# Reshaping a minibinder's interface with a response regulatory domain

The starting design is an 87-residue minibinder that lays one strand alongside a strand of its target, a response regulatory domain-containing protein from unclassified Elusimicrobiota. All structures and outcomes here are computed predictions, untested by experiment.

Target sequence: MPKTILAVDDEESLLRLYERALSDRGYMITLANGTTRARALMGANSYDLLITDLMLGDGSGTELIELAAAGNGKTKCILITGSVKHCEMPLFAEKYGLKGFFEKPFSIEALQGLVKEILQEPA

Starting binder: MEKEEKVEFKGFKINVRISEDILEVEIKAEDGELIKARARKGEIFKLGKFAFGLGSLWEEFLERPEKLLEFVKKWLEVYIERRKRKQ

Structure prediction before any mutation:
């Protein structure tokens, strides 16, 4: 039973990178280019992991994280950003229950490692 | 070249060290070690249950290590507040 991942970012090239890197590791990955598409997918499906950018063209990744928390509460979240201040990262992580928080630019290998660790954690 | 910052904060002793290759954070309570964390540049840096990919923040912390200390102080504040809620 492969783990399911929803990855959300408005940069097409990053979405393609997620798809390649995570599909090669045996995950079922779904891509969304913004909050509108992501909300529709989350309304129709459950995911084990949400990976989202904070700043999307049509909204904020925090909206998606909140939607995941309001659902069955089992979806784990990673936030990726290029704009949050260093001293606010721990507060954001606690407020939203994040498993991981990446500042751009980031290592795809580091992300792959964290995803493996998160999806092997007991509930 | 390694840079180091130390402070006492809310009864904890914090020591942060960072170089071009390695970041280390040590936090000691009165009764012993709370955190000893280490990461190579590009690796995930873990403080307690949180995992961080530092990205360009690594260079900022190396240039201005007081910012790394601010980051760790904020993590500690979150830790203390979380512990209070469990009591």
């Amino acid at each position: 039973m492969p783990k399911t991942i929803l990855a959300v970012d408005d940069e097409e090239s990053l979405l393609r990178l997620y798809e390649r890197a995570l599909s090669d590791r045996g995950y079922m990955i779904t891509l969304a280019n913004g909050t509108t598409r992501a909300r529709a997918l989350m309304g129709a499906n459950s995911y084990d992991l949400l990976i989202t950018d904070l700043m999307l063209g049509d909204g904020s990744g925090t909206e998606l994280i909140e939607l995941a928390a309001a659902g069955n509460g089992k979806t784990k979240c990673i936030l990726i950003t290029g704009s949050v201040k260093h001293c606010e990262m721990p507060l954001f992580a606690e407020k939203y229950g994040l498993k991981g928080f990446f500042e751009k630019p980031f290592s795809i290998e580091a992300l792959q490692g964290l995803v493996k660790e998160i999806l092997q954690e007991p509930a | 070249m390694e840079k180091e910052e130390k402070v006492e904060f809310k009864g904890f002793k914090i020591n942060v060290r960072i170089s071009e290759d390695i970041l280390e954070v040590e936090i000691k309570a009165e009764d012993g070690e709370l955190i000893k964390a280490r990461a190579r540049k590009g690796e995930i840096f873990k403080l307690g249950k949180f995992a961080f990919g530092l990205g360009s923040l690594w260079e900022e912390f190396l240039e201005r290590p007081e910012k790394l200390l601010e980051f760790v102080k904020k993590w500690l504040e979150v830790y203390i507040e979380r512990r209070k809620r469990k009591q």

Binder Ala51 and Gly53 pair with the target backbone at Phe101 and Glu103. Binder Phe52, Phe71, Trp75 and Val78 surround target Pro90, while Leu57 and Phe61 meet target His86. At the edges, basic side chains form salt bridges with target Glu94 and Glu117.

Each step edits the best binder so far, called the reference. Residues named with numbers of 86 or higher all belong to the target.

## Step 1: Phe50Glu and Ala51Met

Phe50 rests against target Ala93 and Glu94, and Ala51 pairs with Phe101 and touches Leu114. The edits are disfavored by the calculation. No reliable pose emerges, so repulsion between Glu50 and target Glu94 is only a guess.

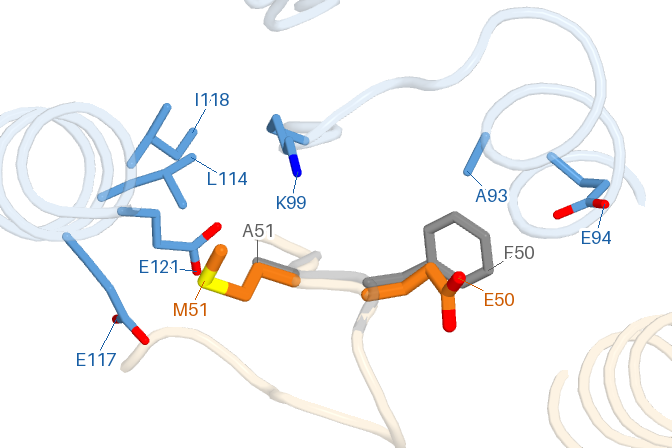
Ala51Met and Phe50Glu near target Ala93, Glu94 and Leu114, with old side chains gray, new ones orange and target residues blue. Throughout, dashed lines are the polar contacts of just the one model drawn; the text follows the consensus of the predictions, so the two can differ.

## Step 2: Ser56Asn, Leu57Ala and Val78Ile

Ser56 grazes target Glu103, Lys104 and Pro105. Leu57 contacts His86, Met89 and Glu103, and Val78 contacts Pro90, Leu91 and Glu94. Predicted affinity increases greatly, and this design becomes the reference.

Asn56 hydrogen-bonds to the Lys104 backbone through its own backbone and its side chain. Ala57 touches just His86, which now hydrogen-bonds to binder Glu60 instead of Glu70. Ile78 keeps valine's partners. The new hydrogen bonds may explain the gain, but the edits share the credit.

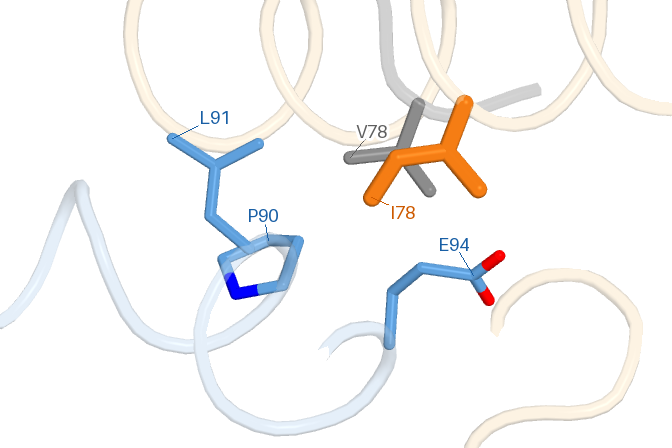
Val78Ile beside target Pro90, Leu91 and Glu94.

## Step 3: Ile44Thr, Ala57Leu and Phe71Leu

Ile44 lies against target Phe102 and Ala110, Ala57 against His86, and Phe71 against Cys87, Met89 and Pro90. The variant underperforms in silico.

Thr44 keeps the same neighbors, Leu57 regains Met89 and Glu103, and Leu71 touches His86 and Pro90. The side-chain hydrogen bonds of binder Asn56 and Glu60 disappear, perhaps because the larger Leu57 displaces their helix.

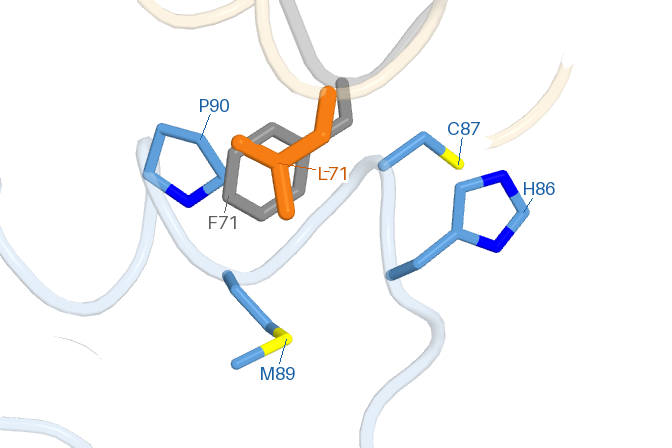
Phe71Leu with target His86, Cys87, Met89 and Pro90.

## Step 4: Gly55Pro, Ala57Tyr and Lys74Tyr

Gly55 skims the target's Glu103 to Pro105, Ala57 touches His86, and Lys74 contacts Leu91 and forms a salt bridge with Glu88. The result is a large predicted loss.

The binder cannot be placed with confidence. Proline may distort the loop, Tyr57 may be too bulky, and Tyr74 cannot supply lysine's charge.

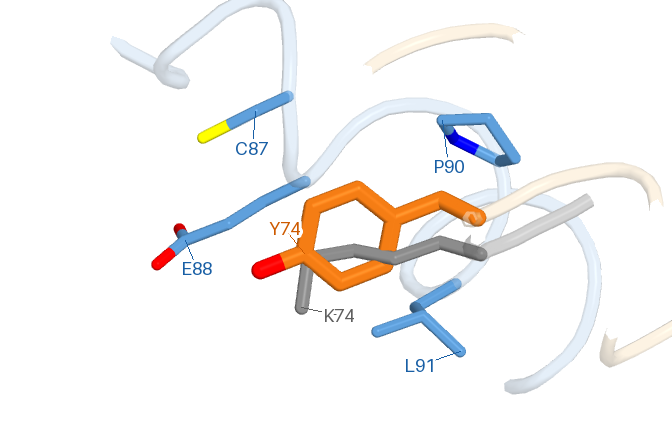
Lys74Tyr near target Cys87, Glu88, Pro90 and Leu91.

## Step 5: Lys46Arg and Lys67Leu

Lys46 forms a salt bridge with target Glu117, while Lys67 only brushes Cys87. The pair is favored by the calculation and is carried forward.

Arg46 keeps the bridge, and Leu67 remains peripheral. Arginine can engage a carboxylate more broadly, and leucine suits helices, but the unchanged contacts do not explain the gain.

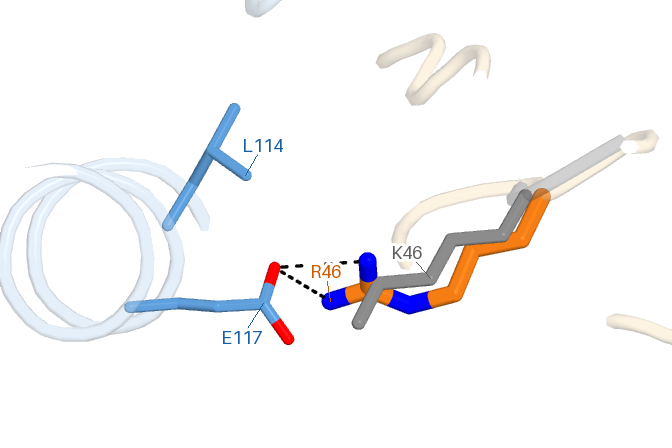
Lys46Arg beside target Leu114 and Glu117.

## Step 6: Phe52Trp and Glu60Ser

Phe52 sits among target Met89, Pro90, Ala93 and Phe101, and Glu60 hydrogen-bonds to His86. These edits are predicted to destabilize the complex severely.

Trp52 retains only Met89 and Phe101, and Ser60 hardly reaches His86. The indole is probably too large for this hydrophobic pocket, and serine too short for the histidine.

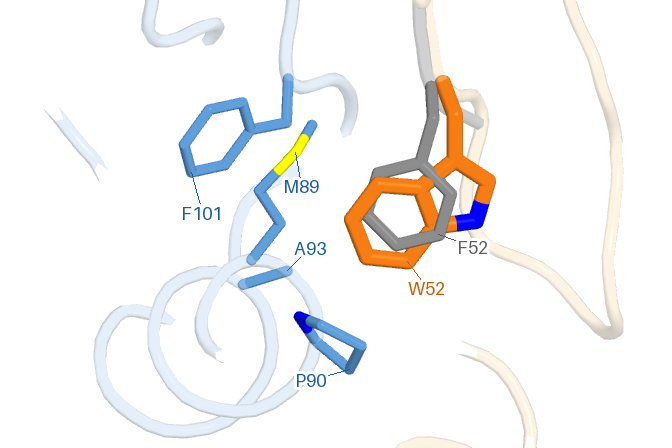
Phe52Trp among target Met89, Pro90, Ala93 and Phe101.

## Step 7: Asn56Thr

Asn56 hydrogen-bonds to the backbone of target Lys104 and leans on Pro105. Predicted affinity decreases.

Thr56 still touches Pro105 but no longer bonds to Lys104. This lone edit suggests that asparagine's amide has the reach and geometry to engage the target loop.

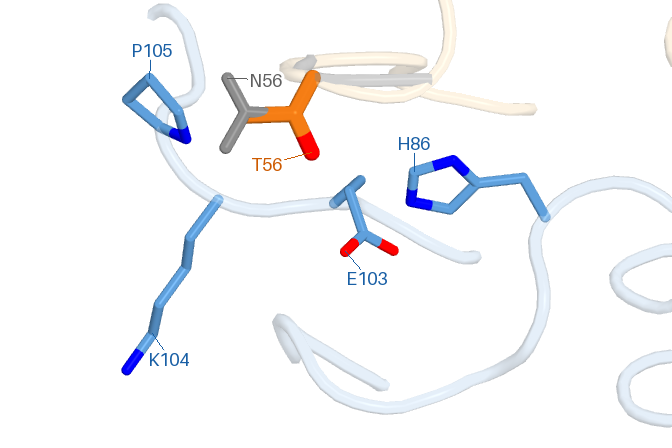
Asn56Thr near target Glu103, Lys104 and Pro105.

## Step 8: Arg46Lys, Phe50Trp and Ile78Phe

Arg46 pairs with target Glu117, Phe50 covers Ala93 and Glu94, and Ile78 meets Pro90, Leu91 and Glu94. The calculation strongly disfavors the combination.

Lys46 keeps the salt bridge. Trp50 reaches Pro90, while binder Phe78 and Phe52 lose it, suggesting that the enlarged side chains crowd the packing around this proline.

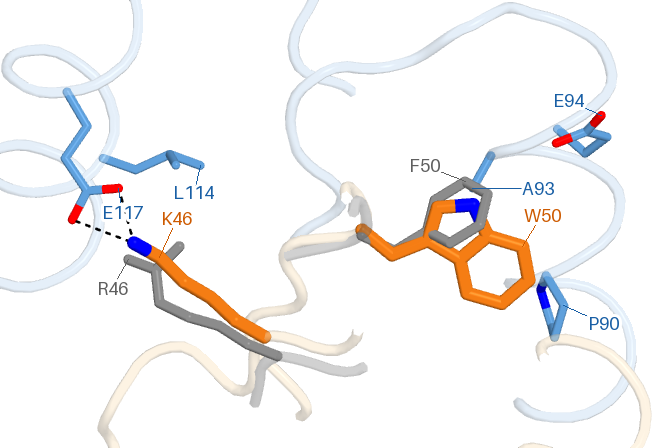
Phe50Trp and Arg46Lys with target Pro90, Ala93, Glu94 and Glu117.

## Step 9: Phe50Gln

Phe50 lies over target Ala93 and Glu94. The edited design outperforms the reference in silico and replaces it.

Gln50 contacts Pro90 and hydrogen-bonds to its backbone, although binder Asn56 loses its backbone-to-backbone bond with Lys104. A slim, neutral hydrogen-bond donor seems to suit this spot beside acidic Glu94.

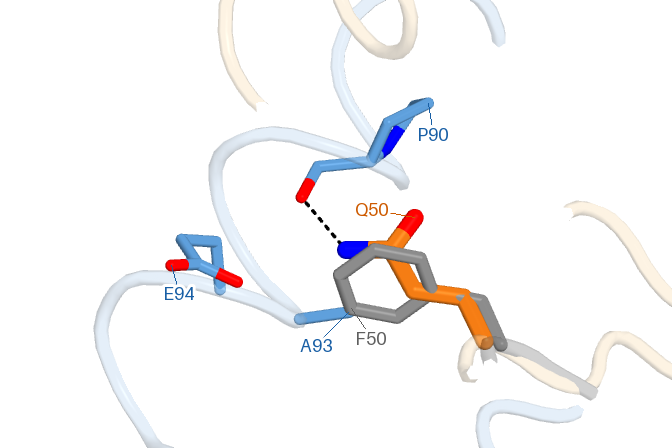
Phe50Gln beside target Pro90, Ala93 and Glu94.

## Step 10: Arg46Tyr, Phe52Leu and Ala57Leu

Arg46 bridges to target Glu117, Phe52 fills the pocket between Met89 and Phe101, and Ala57 touches His86. Predicted affinity decreases sharply.

Tyr46 trades the salt bridge for a hydrogen bond, and Leu52 touches only Met89. Leu57 adds Met89, but binder Glu60 again loses His86. An underfilled pocket and weakened polar contacts could both contribute.

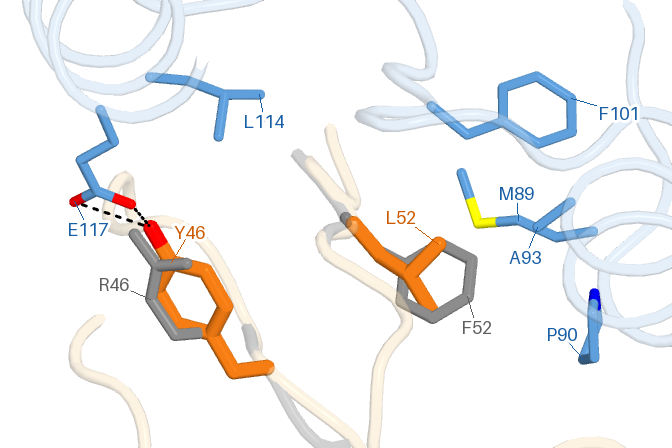
Phe52Leu and Arg46Tyr with target Met89, Pro90, Phe101 and Glu117.

## Step 11: Arg46Lys, Gln50Asp and Phe52Ile

Arg46 engages target Glu117, Gln50 bonds to the Pro90 backbone, and Phe52 occupies the pocket by Phe101. A large predicted loss follows.

There is no dependable pose to inspect. Plausibly, aspartate fails to donate the hydrogen bond and repels target Glu94, while branched isoleucine fits the pocket poorly.

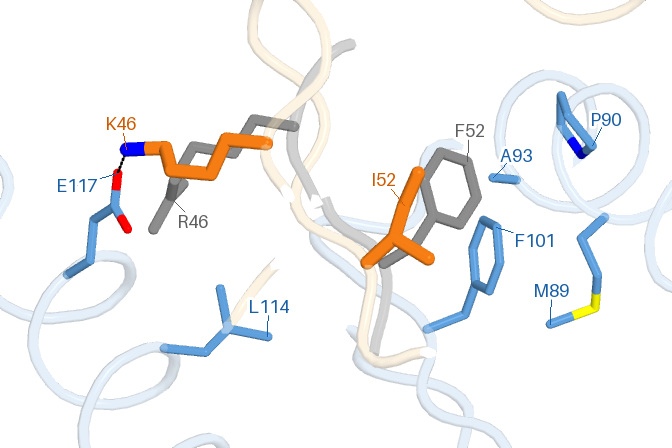
Phe52Ile and Arg46Lys with target Met89, Ala93, Phe101 and Glu117.

## Step 12: Phe71Tyr

Phe71 nestles against target Cys87, Met89 and Pro90. Adding a hydroxyl is predicted to destabilize the complex greatly.

Tyr71 loses Cys87, binder Phe52 loses Pro90, and Lys74 shifts from Glu88 and Leu91 to Pro90. The site apparently cannot house the hydroxyl without disturbing its neighbors.

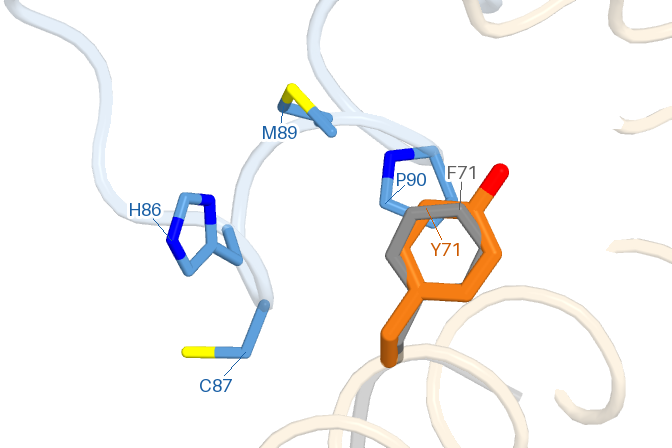
Phe71Tyr among target His86, Cys87, Met89 and Pro90.

## Step 13: Ala57Ile and Glu60Arg

Ala57 and Glu60 both touch target His86, the latter with a hydrogen bond. In silico, the variant underperforms.

Ile57 adds Met89 and Glu103, and Arg60 leaves His86 for a salt bridge with Glu103. Binder Asn56 loses its bond to Lys104. The new contacts seem to be worth less than those they displace.

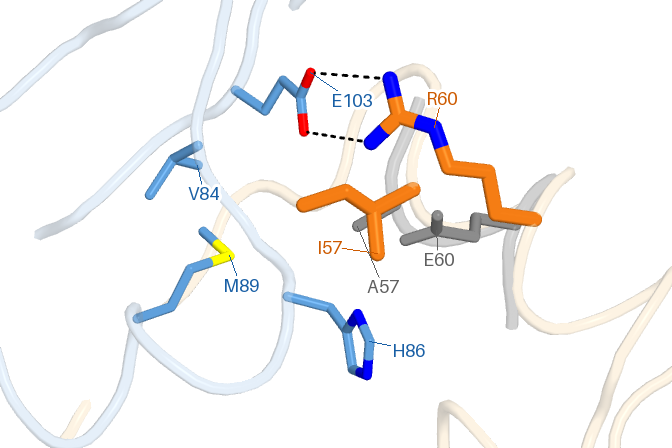
Ala57Ile and Glu60Arg near target His86, Met89 and Glu103.

## Step 14: Glu60Gly and Phe71Asn

Glu60 holds target His86, and Phe71 covers Cys87, Met89 and Pro90. The outcome is a predicted loss.

Gly60 makes no lasting contact. Asn71 touches Cys87 and Pro90 and hydrogen-bonds to the backbones of His86 and Met89. Those bonds may not repay the missing ring and carboxylate, and glycine may loosen the helix.

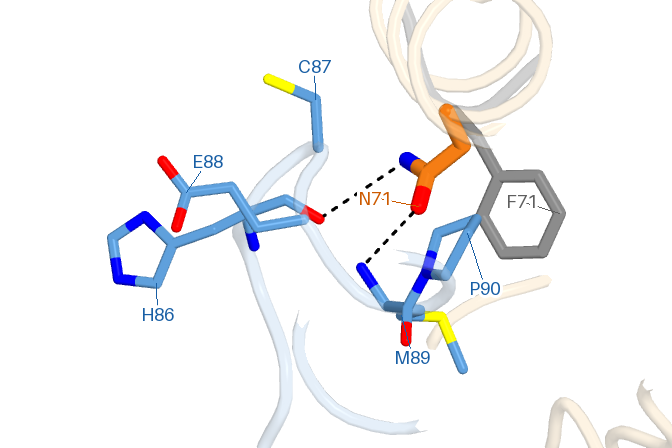
Phe71Asn with target His86, Cys87, Met89 and Pro90.

## Step 15: Asn56Leu and Phe61Leu

Asn56 bonds to the backbone of target Lys104 and touches Pro105, while Phe61 rests on His86. The pair is heavily disfavored by the calculation.

The leucines keep Pro105 and His86 respectively, but the Lys104 bond is gone. As with threonine, losing the amide probably hurts, though the share due to Phe61Leu is unknown.

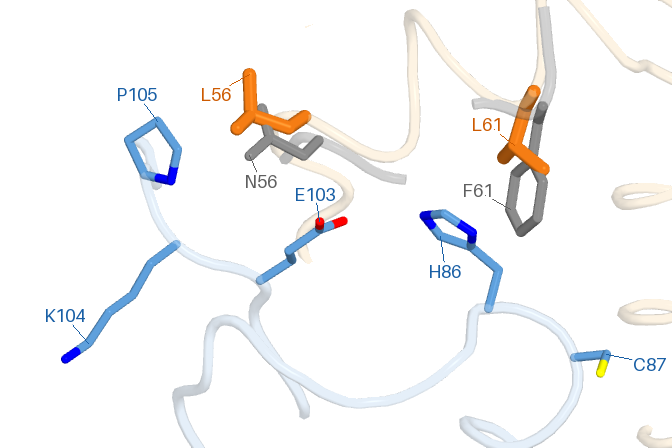
Asn56Leu and Phe61Leu near target His86, Lys104 and Pro105.

## Step 16: Gln50Val, Leu54Phe and Glu60Lys

Gln50 bonds to target Pro90, Leu54 just grazes Glu103, and Glu60 bonds to His86. This design underperforms by a wide margin in silico.

Val50 touches Ala93, Phe54 meets Met89, and Lys60 contacts His86 without a hydrogen bond. New backbone bonds form to target Lys99 and Glu103, yet binder Asn56 lets go of Lys104 and Pro105. The lost side-chain hydrogen bonds likely outweigh the additions.

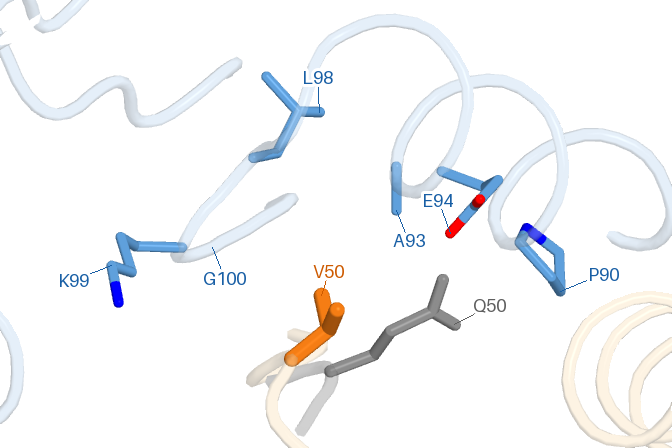
Gln50Val near target Pro90, Ala93, Glu94 and Lys99.

## Step 17: Phe52Tyr and Glu60Gln

Phe52 contacts target Met89, Pro90, Ala93 and Phe101, and Glu60 bonds to His86. Predicted affinity decreases steeply.

Gln60 preserves the His86 bond. Tyr52 loses Ala93, and binder Gln50 moves from Pro90 to Ala93, possibly displaced by the hydroxyl.

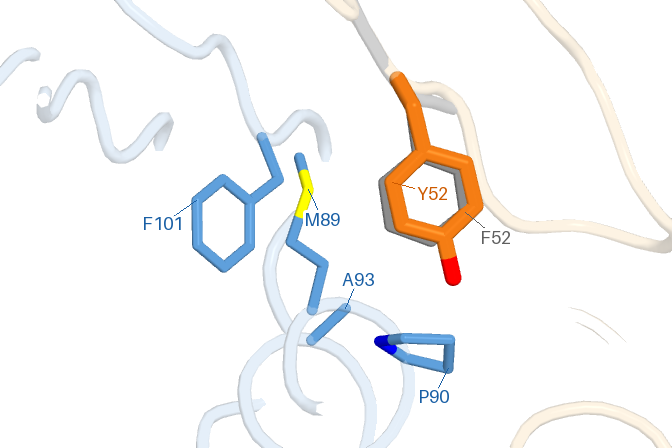
Phe52Tyr among target Met89, Pro90, Ala93 and Phe101.

## Step 18: Phe52Tyr

Phe52, in the same pocket, is now edited alone. The change is predicted to destabilize the complex.

Again Tyr52 loses target Ala93 and Gln50 loses Pro90, implicating the hydroxyl. The loss is smaller than in step 17, which suggests that Glu60's charge contributes beyond its hydrogen bond.

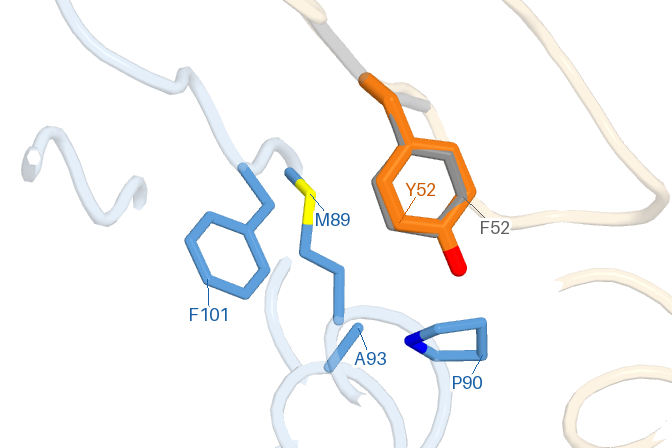
Phe52Tyr with target Met89, Pro90, Ala93 and Phe101.

## The resulting design

The best design is the reference from step 9, carrying Lys46Arg, Phe50Gln, Ser56Asn, Leu57Ala, Lys67Leu and Val78Ile. It shows a large predicted gain over the start, and its interface is modelled with confidence.

Final binder: MEKEEKVEFKGFKINVRISEDILEVEIKAEDGELIKARARKGEIFRLGKQAFGLGNAWEEFLERPELLLEFVKKWLEIYIERRKRKQ

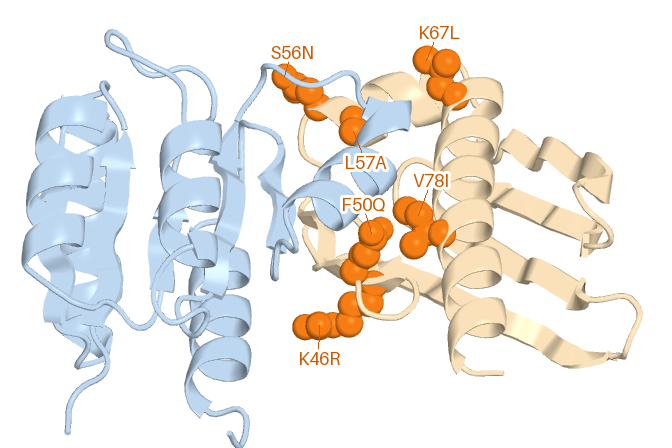
The final complex, with the target pale blue, the binder pale orange and side chains that differ from the start as orange spheres.

## What this target wants from a binder

The predictions favor a binder whose Ala51 and Gly53 pair with the target strand, beside a closely fitted hydrophobic cluster around target Met89 and Pro90. Phenylalanine is preferred at binder positions 52 and 71, where even an added hydroxyl is disfavored. Trp75 and Ile78 complete the cluster.

Around it, they favor well-placed polar groups: Gln50 for the backbone of target Pro90, Asn56 for that of Lys104, and Glu60 for His86. The best design also has a small Ala57 and salt bridges from Arg46 to target Glu117 and from Arg82 to Glu94, though none of these is tested alone.

On the weaker evidence of combined edits, the predictions argue against acids at binder position 50, larger rings at 50, 52 or 78, and bulk at 57. Extra contacts bring no predicted benefit here when they cost the side-chain hydrogen bonds of Asn56 or Glu60.